The starting design was a helical minibinder of 92 residues, directed at a bacterial Trp-rich protein of the TIGR02450 family.

Target sequence: MIHRKKLLRSKWTAINPQNKEKHFIVTQCFKEKGDKIKTVKLEAVYSKKSSFIEWSELQDNEKWLQGWQ

Starting design: KKKKKKKKILFLIFKKFQYLEQLRRELKELDEDDEEIKALLEYFSEEMDYYIKIAEKSNEEDYEDAMEEIEEGYEDIIRVIRRRRRRRRRKA

Predicted starting complex, target first:
């Protein structure tokens, strides 16, 4: 299905956006031992502000959707 | 050799402009002032300029990567715009 891993620069949508910050891009990924991703840096397209979020929270489909919607 | 690379870079710039103009036209047809989508268009313009600059400094592989990014960026944004338009037409 996904031929290449494209977490870096992947696009995400916040289900309950705040301050018009609905669309996000992963700009950096941080791994821990074993090549597991622990933390990602998200940039909001609207504000260009960045924040750090744990990979497990980004996988929560009550908070985040993959892709821009 | 040098002429051929210039033609390829000009083609990338043309495609970026072509897609950006189409995005602007589609946004205008929404009949809605959408700051969120306007920010997506600004992202498209800035991001594609970055990829074009990389292609200028580099080789054939980076040209193909730039073209792919331009097409993907367009598709990601046009999908948002067209989804919003479908919602508006549901009662028509």

Binder helices 2 and 3 lay against the target. On helix 2, A39, L40 and Y43 together covered the target's H23, I25, V45, Y46 and W68, while E36 hydrogen-bonded to H23. From helix 3, I77 and V80 also met W68, and D76 formed a salt bridge with target K11.

All structures and effects on binding described here were computed, not measured. Mutations were made in the binder, and each round was compared with the reference, the best design up to that point.

## Round 1

Y50E replaced a helix 2 tyrosine that had no stable contact with the target. Predicted affinity rose, and this variant became the reference. The glutamate made no stable contact either, so the contacts leave the gain unexplained.

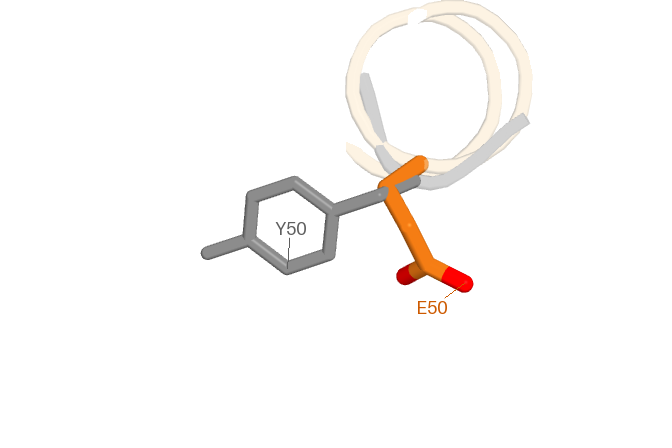
Y50E, with no target residue near enough to draw; close-ups show old side chains in gray, new ones in orange and target residues in blue. Throughout, dashed lines are the polar contacts of just the one model drawn; the description keeps to bonds found in a majority of the models.

## Round 2

Y43L changed the tyrosine resting on the target's I25 and W68. Predicted affinity fell sharply, and the binder could no longer be placed with confidence. Leucine is hydrophobic too, but probably lacked the reach and flat face of an aromatic ring.

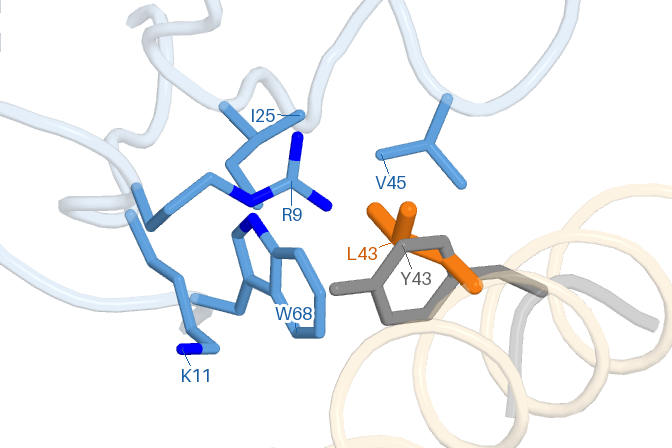
Y43L with target R9, K11, I25, V45 and W68.

## Round 3

F44E, G73D and I77T were combined. Of the old residues, only I77 had a steady contact, with target W68. The result was a large fall in predicted affinity and an uncertain pose. A smaller, more polar neighbor may have suited the tryptophan poorly, though no mutation was isolated.

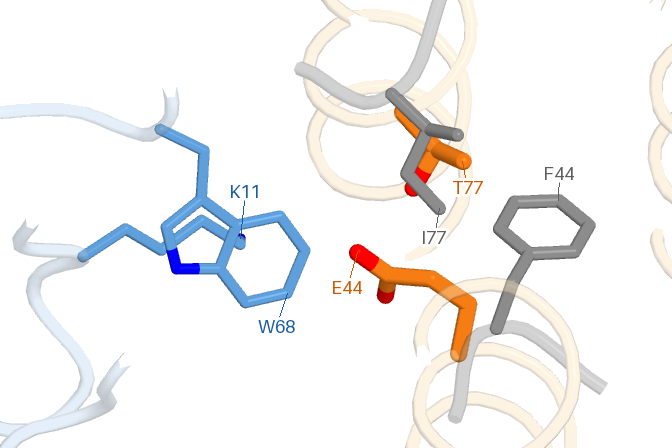
F44E and I77T with target K11 and W68.

## Round 4

E35I, L40N and V80P altered residues that touched the target's Y46 (E35), its H23, V45 and W68 (L40), and its W68 and Q69 (V80). Predicted affinity dropped steeply, leaving no reliable binding mode. Asparagine could have weakened the hydrophobic center, and proline could have distorted helix 3.

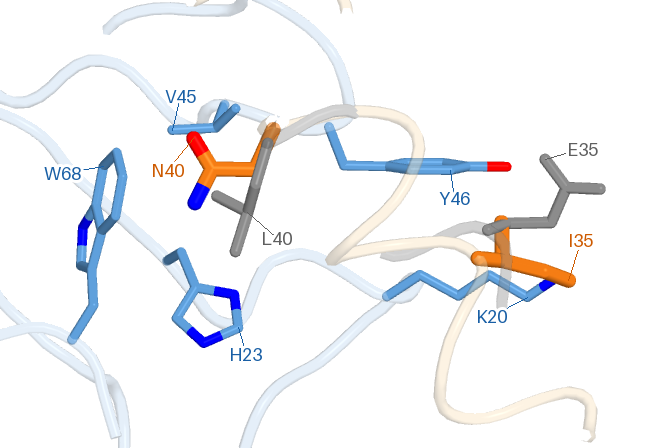
L40N and E35I, overlaid on the earlier pose, with target K20, H23, V45, Y46 and W68.

## Round 5

A39N enlarged the alanine lying against target V45 and Y46. Predicted affinity fell a long way. The asparagine hydrogen-bonded to the backbone of both residues and touched target K48. Binder E36 shifted from K20 toward H23 and Y46, but L40 lost H23 and binder E46 lost its salt bridge to K48. The extra bulk probably disturbed how helix 2 was seated.

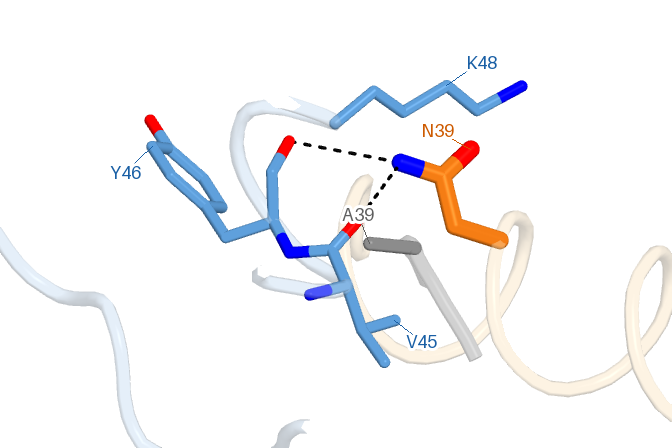
A39N with target V45, Y46 and K48.

## Round 6

L40K came with D65T and E68W. L40 had sat on the target's H23, V45 and W68, binder E68 had paired with target R4, and D65 had no lasting contact. A large drop in predicted affinity followed, with no dependable pose. Putting a charge in the hydrophobic patch and removing the salt bridge were both plausible causes.

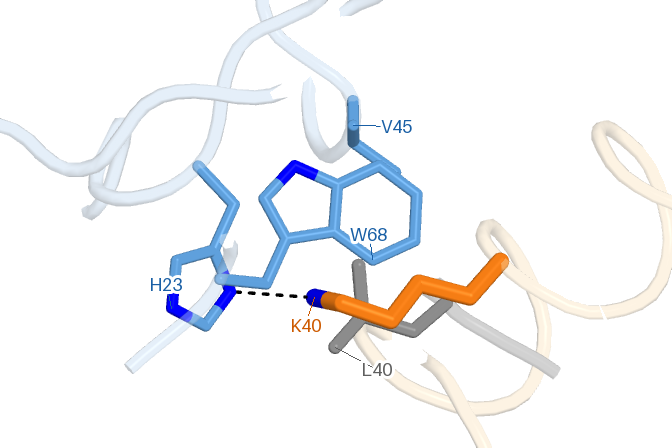
L40K with target H23, V45 and W68.

## Round 7

E35F, L40Q and E68D changed the binder's contacts with target Y46, the patch around W68, and R4, respectively. Predicted affinity fell heavily, and the placement was uncertain. A polar replacement for L40 was again a suspect, although the other mutations may have contributed.

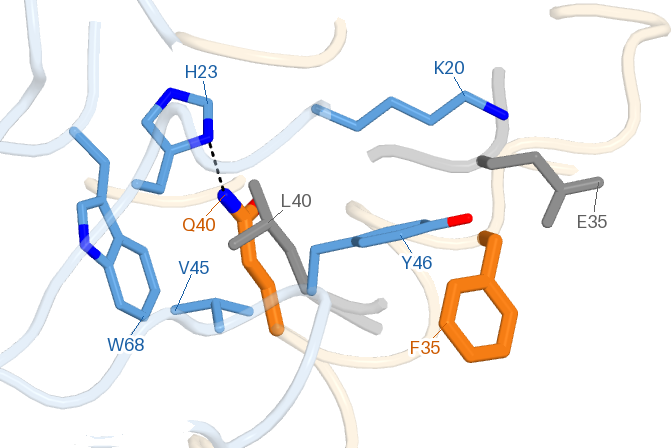
L40Q and E35F with target K20, H23, V45, Y46 and W68.

## Round 8

E35F was next paired with D65M and R79F. E35 had leaned on target Y46, R79 had grazed W68, and D65 had no steady partner. Predicted affinity fell. F35 lay against target K20 and Y46, F79 met Q69, and M65 found no partner, while binder E36 lost K20. The added aromatic packing apparently did not make up for what was given up.

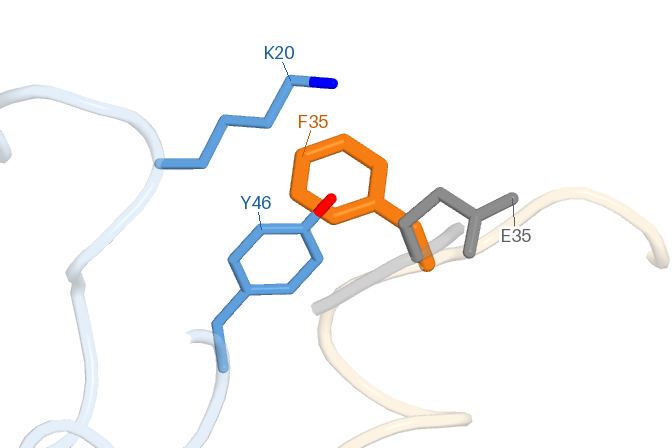
E35F with target K20 and Y46.

## Round 9

E35Q, D65G and V80D were tested together. E35 had touched target Y46, V80 had covered W68 and Q69, and D65 had no stable contact. Predicted affinity dropped sharply, and no trustworthy pose emerged. Burying aspartate against tryptophan may have been costly, and glycine may have loosened the helix.

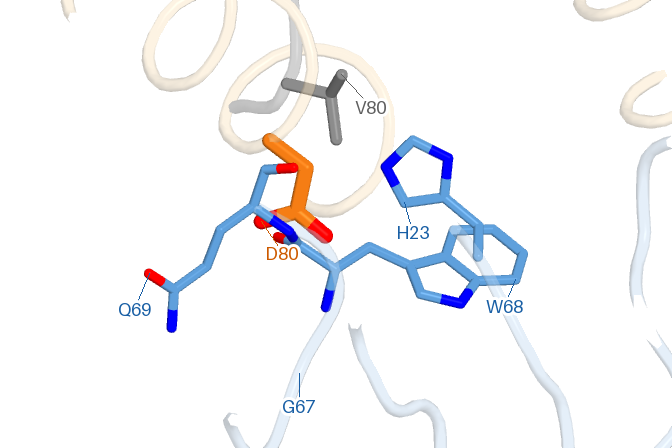
V80D, overlaid on the earlier pose, with target H23, G67, W68 and Q69.

## Round 10

E42D, E68K and D76F replaced acidic residues. E42 had brushed target K48, while E68 and D76 had formed salt bridges with target R4 and K11. The fall in predicted affinity was large, and the binding mode unclear. Neither new residue at 68 or 76 could keep its salt bridge, suggesting that this basic surface favors acidic partners.

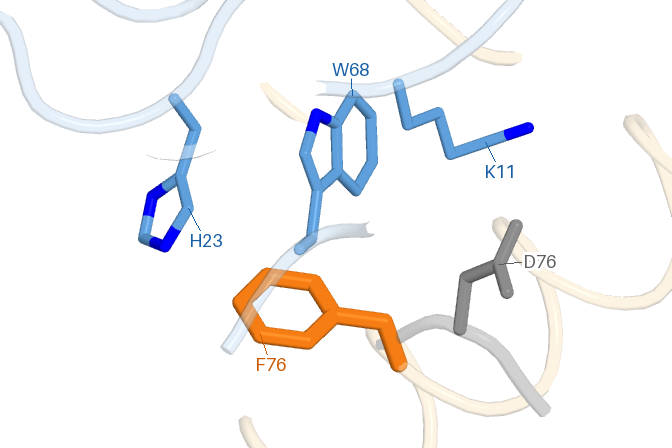
D76F with target K11, H23 and W68.

## Round 11

Y43F, E46Q and E72R were made at once. Y43 had rested on target I25 and W68, binder E46 had paired with K48, and E72 had no regular contact. Predicted affinity fell steeply. F43 kept the ring's contacts and added target V45, but Q46 only skimmed K48 and R72 engaged nothing. The lost hydroxyl, the lost salt bridge or the more positive charge could each have been responsible.

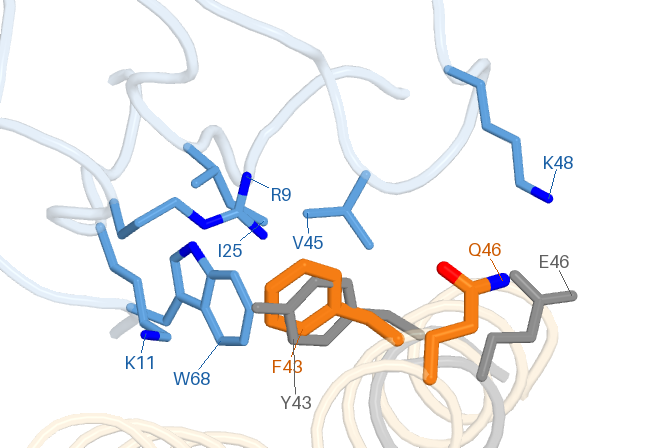
Y43F and E46Q with target R9, K11, I25, V45, K48 and W68.

## Round 12

E61D, V80I and R83F all lay on helix 3. V80 had touched target W68 and Q69, R83 had touched Q69, and E61 had no steady partner. Predicted affinity went down. I80 kept the valine's contacts and reached target H23, while neither F83 nor D61 engaged the target. Losing the R83 contact may have outweighed the extra packing.

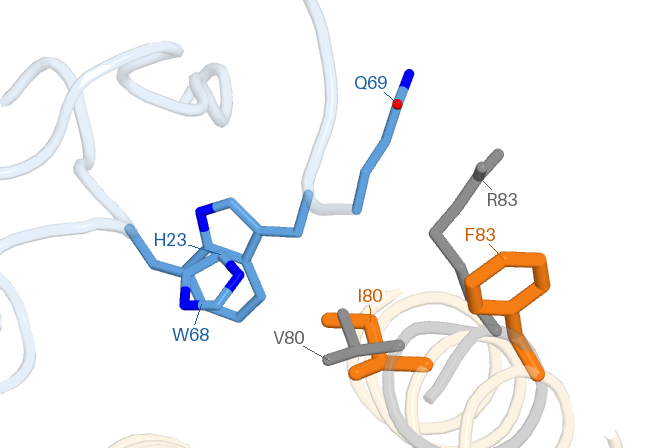
V80I and R83F with target H23, W68 and Q69.

## Round 13

L10I changed a helix 1 leucine with no stable target contact. Predicted affinity held about level, and the reference was kept. Isoleucine made no contact either, as might be expected of a conservative swap outside the interface.

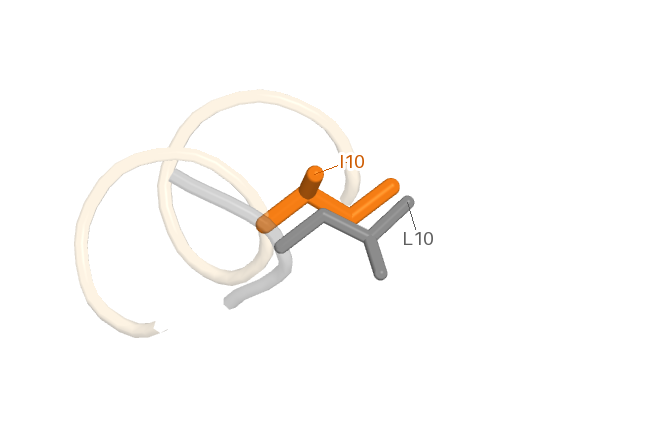
L10I, with no target residue near enough to draw.

## Round 14

L40R was joined by E61K and R79M. L40 had covered target H23, V45 and W68, R79 had lightly touched W68, and E61 had no lasting contact. Predicted affinity plunged, and the pose was unreliable. Every polar or charged replacement for L40 had now given this result, pointing to a need for a hydrophobic side chain, though none was tested alone.

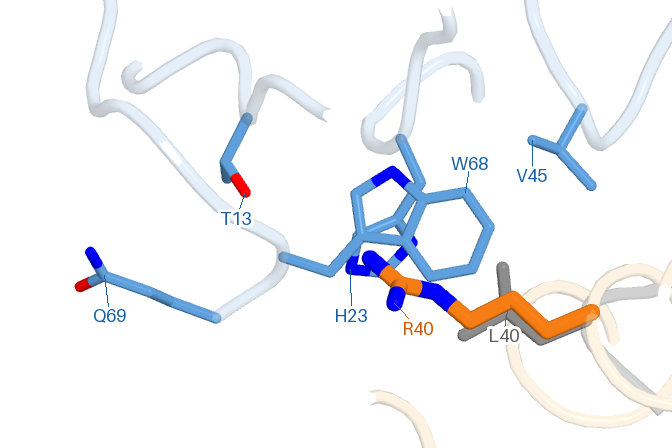
L40R, overlaid on the earlier pose, with target T13, H23, V45, W68 and Q69.

## Round 15

A39L, D76E and R87L were combined. A39 had met target V45 and Y46, D76 had paired with K11, and R87 had sat near the like-charged K22. Predicted affinity fell substantially. L39 retained only Y46, E76 touched K11 and W68 without a salt bridge, and L87 made no steady contact. Removing the repulsion was not enough, perhaps because positions 39 and 76 suit shorter side chains.

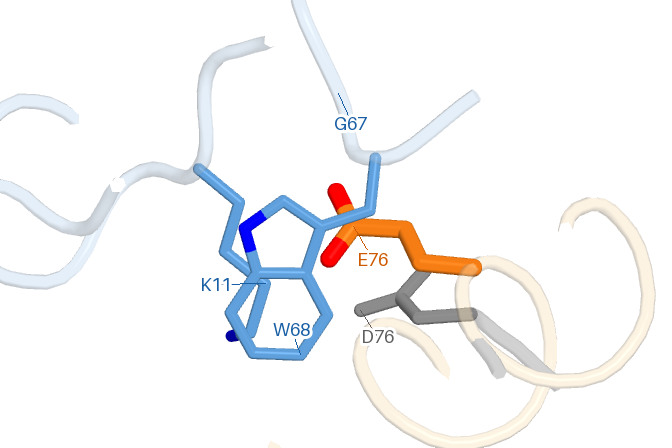
D76E with target K11, G67 and W68.

## Round 16

F44E, M67R and K91A replaced residues that had no stable target contact. Predicted affinity rose, and all three were carried into the new reference. E44 formed a salt bridge with target K11 and lay against W68, while R67 and A91 made no steady contact. Binder E36 gained hydrogen bonds to H23, although binder E46 lost its pairing with K48. E44 offered the most direct explanation but was not isolated. Its presence here suggested that the loss in round 3 came from G73D or I77T.

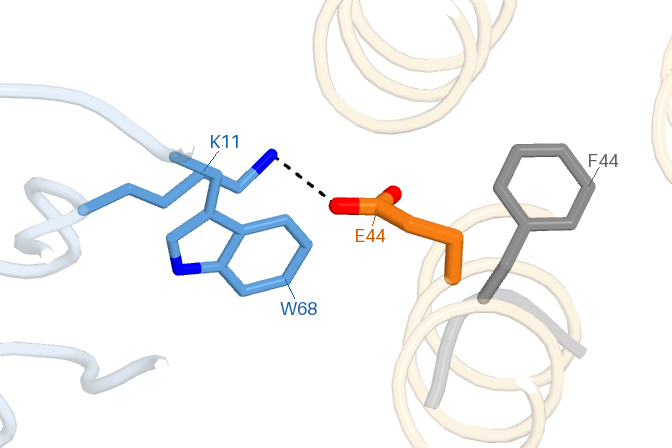
F44E with target K11 and W68.

## Round 17

A66D changed a helix 3 alanine without a steady target contact. Predicted affinity dropped markedly. D66 formed a salt bridge with target K6, and binder D76 gained contacts with W68, but E36 lost K20 and its hydrogen bond to the H23 backbone. The new pairing may have drawn the binder into a poorer fit.

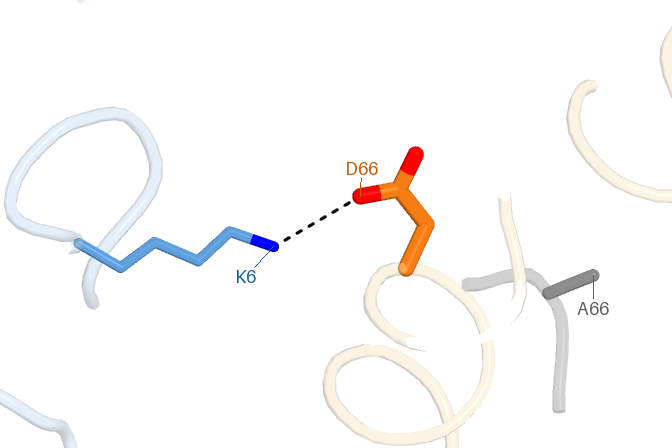
A66D with target K6, the old binder overlaid on the new pose.

## Round 18

I54E replaced a helix 2 isoleucine that had no lasting target contact. Predicted affinity was essentially unchanged, so the reference stood. The glutamate also found no partner, suggesting that added negative charge does not help everywhere.

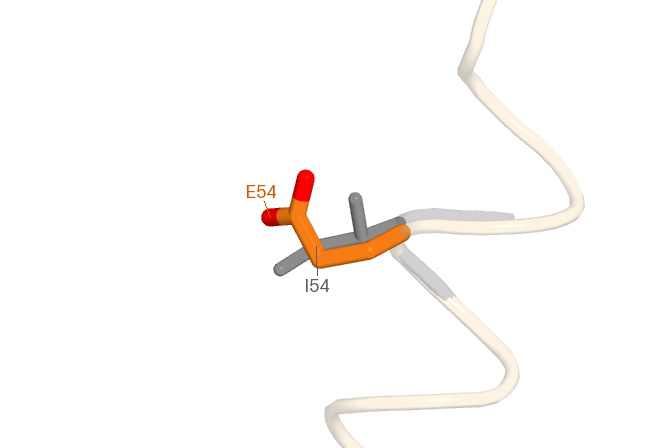
I54E, with no target residue near enough to draw.

## The resulting design

The best design came from round 16 and carried F44E, Y50E, M67R and K91A. Its predicted affinity was far above that of the start, and its interface was modelled with confidence.

Final sequence: KKKKKKKKILFLIFKKFQYLEQLRRELKELDEDDEEIKALLEYESEEMDEYIKIAEKSNEEDYEDAREEIEEGYEDIIRVIRRRRRRRRRAA

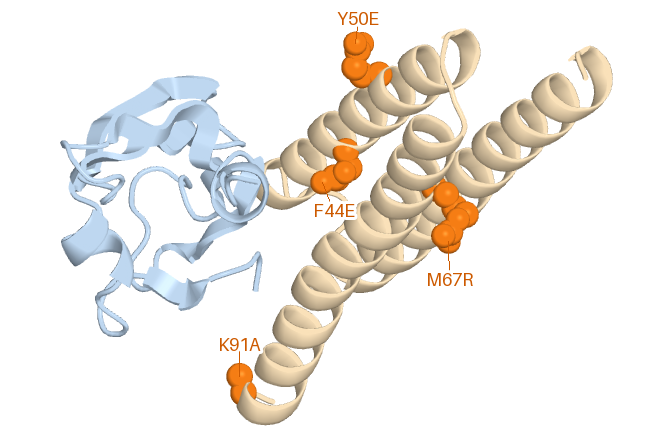
The final complex, with the target in pale blue, the binder in pale orange and side chains that differ from the start as orange spheres.

The predictions favored hydrophobic cover for target W68 and its neighbors H23, I25 and V45. The binder supplied this with leucine at 40, tyrosine at 43, and the aliphatic I77 and V80. A small residue at 39 suited the close approach to target V45 and Y46.

Around that center, the predictions favored well-placed polar groups. In the final model, binder E44 and D76 paired with target K11, E47 paired with R9, and Y43 hydrogen-bonded to R9. Binder E36 hydrogen-bonded to target H23 and R79 to the W68 backbone, while R83 rested on Q69.

The changes to avoid, on these predictions, were polar or charged residues at binder positions 40, 77 and 80, proline at 80, more bulk at 39, loss of the ring at 43, and loss of the salt bridges to the target's basic residues. Much of this evidence came from combined mutations. Only A39N, Y43L and A66D were unfavorable when tested alone, and A39N and A66D showed that a new hydrogen bond or salt bridge could still accompany a large fall in predicted affinity.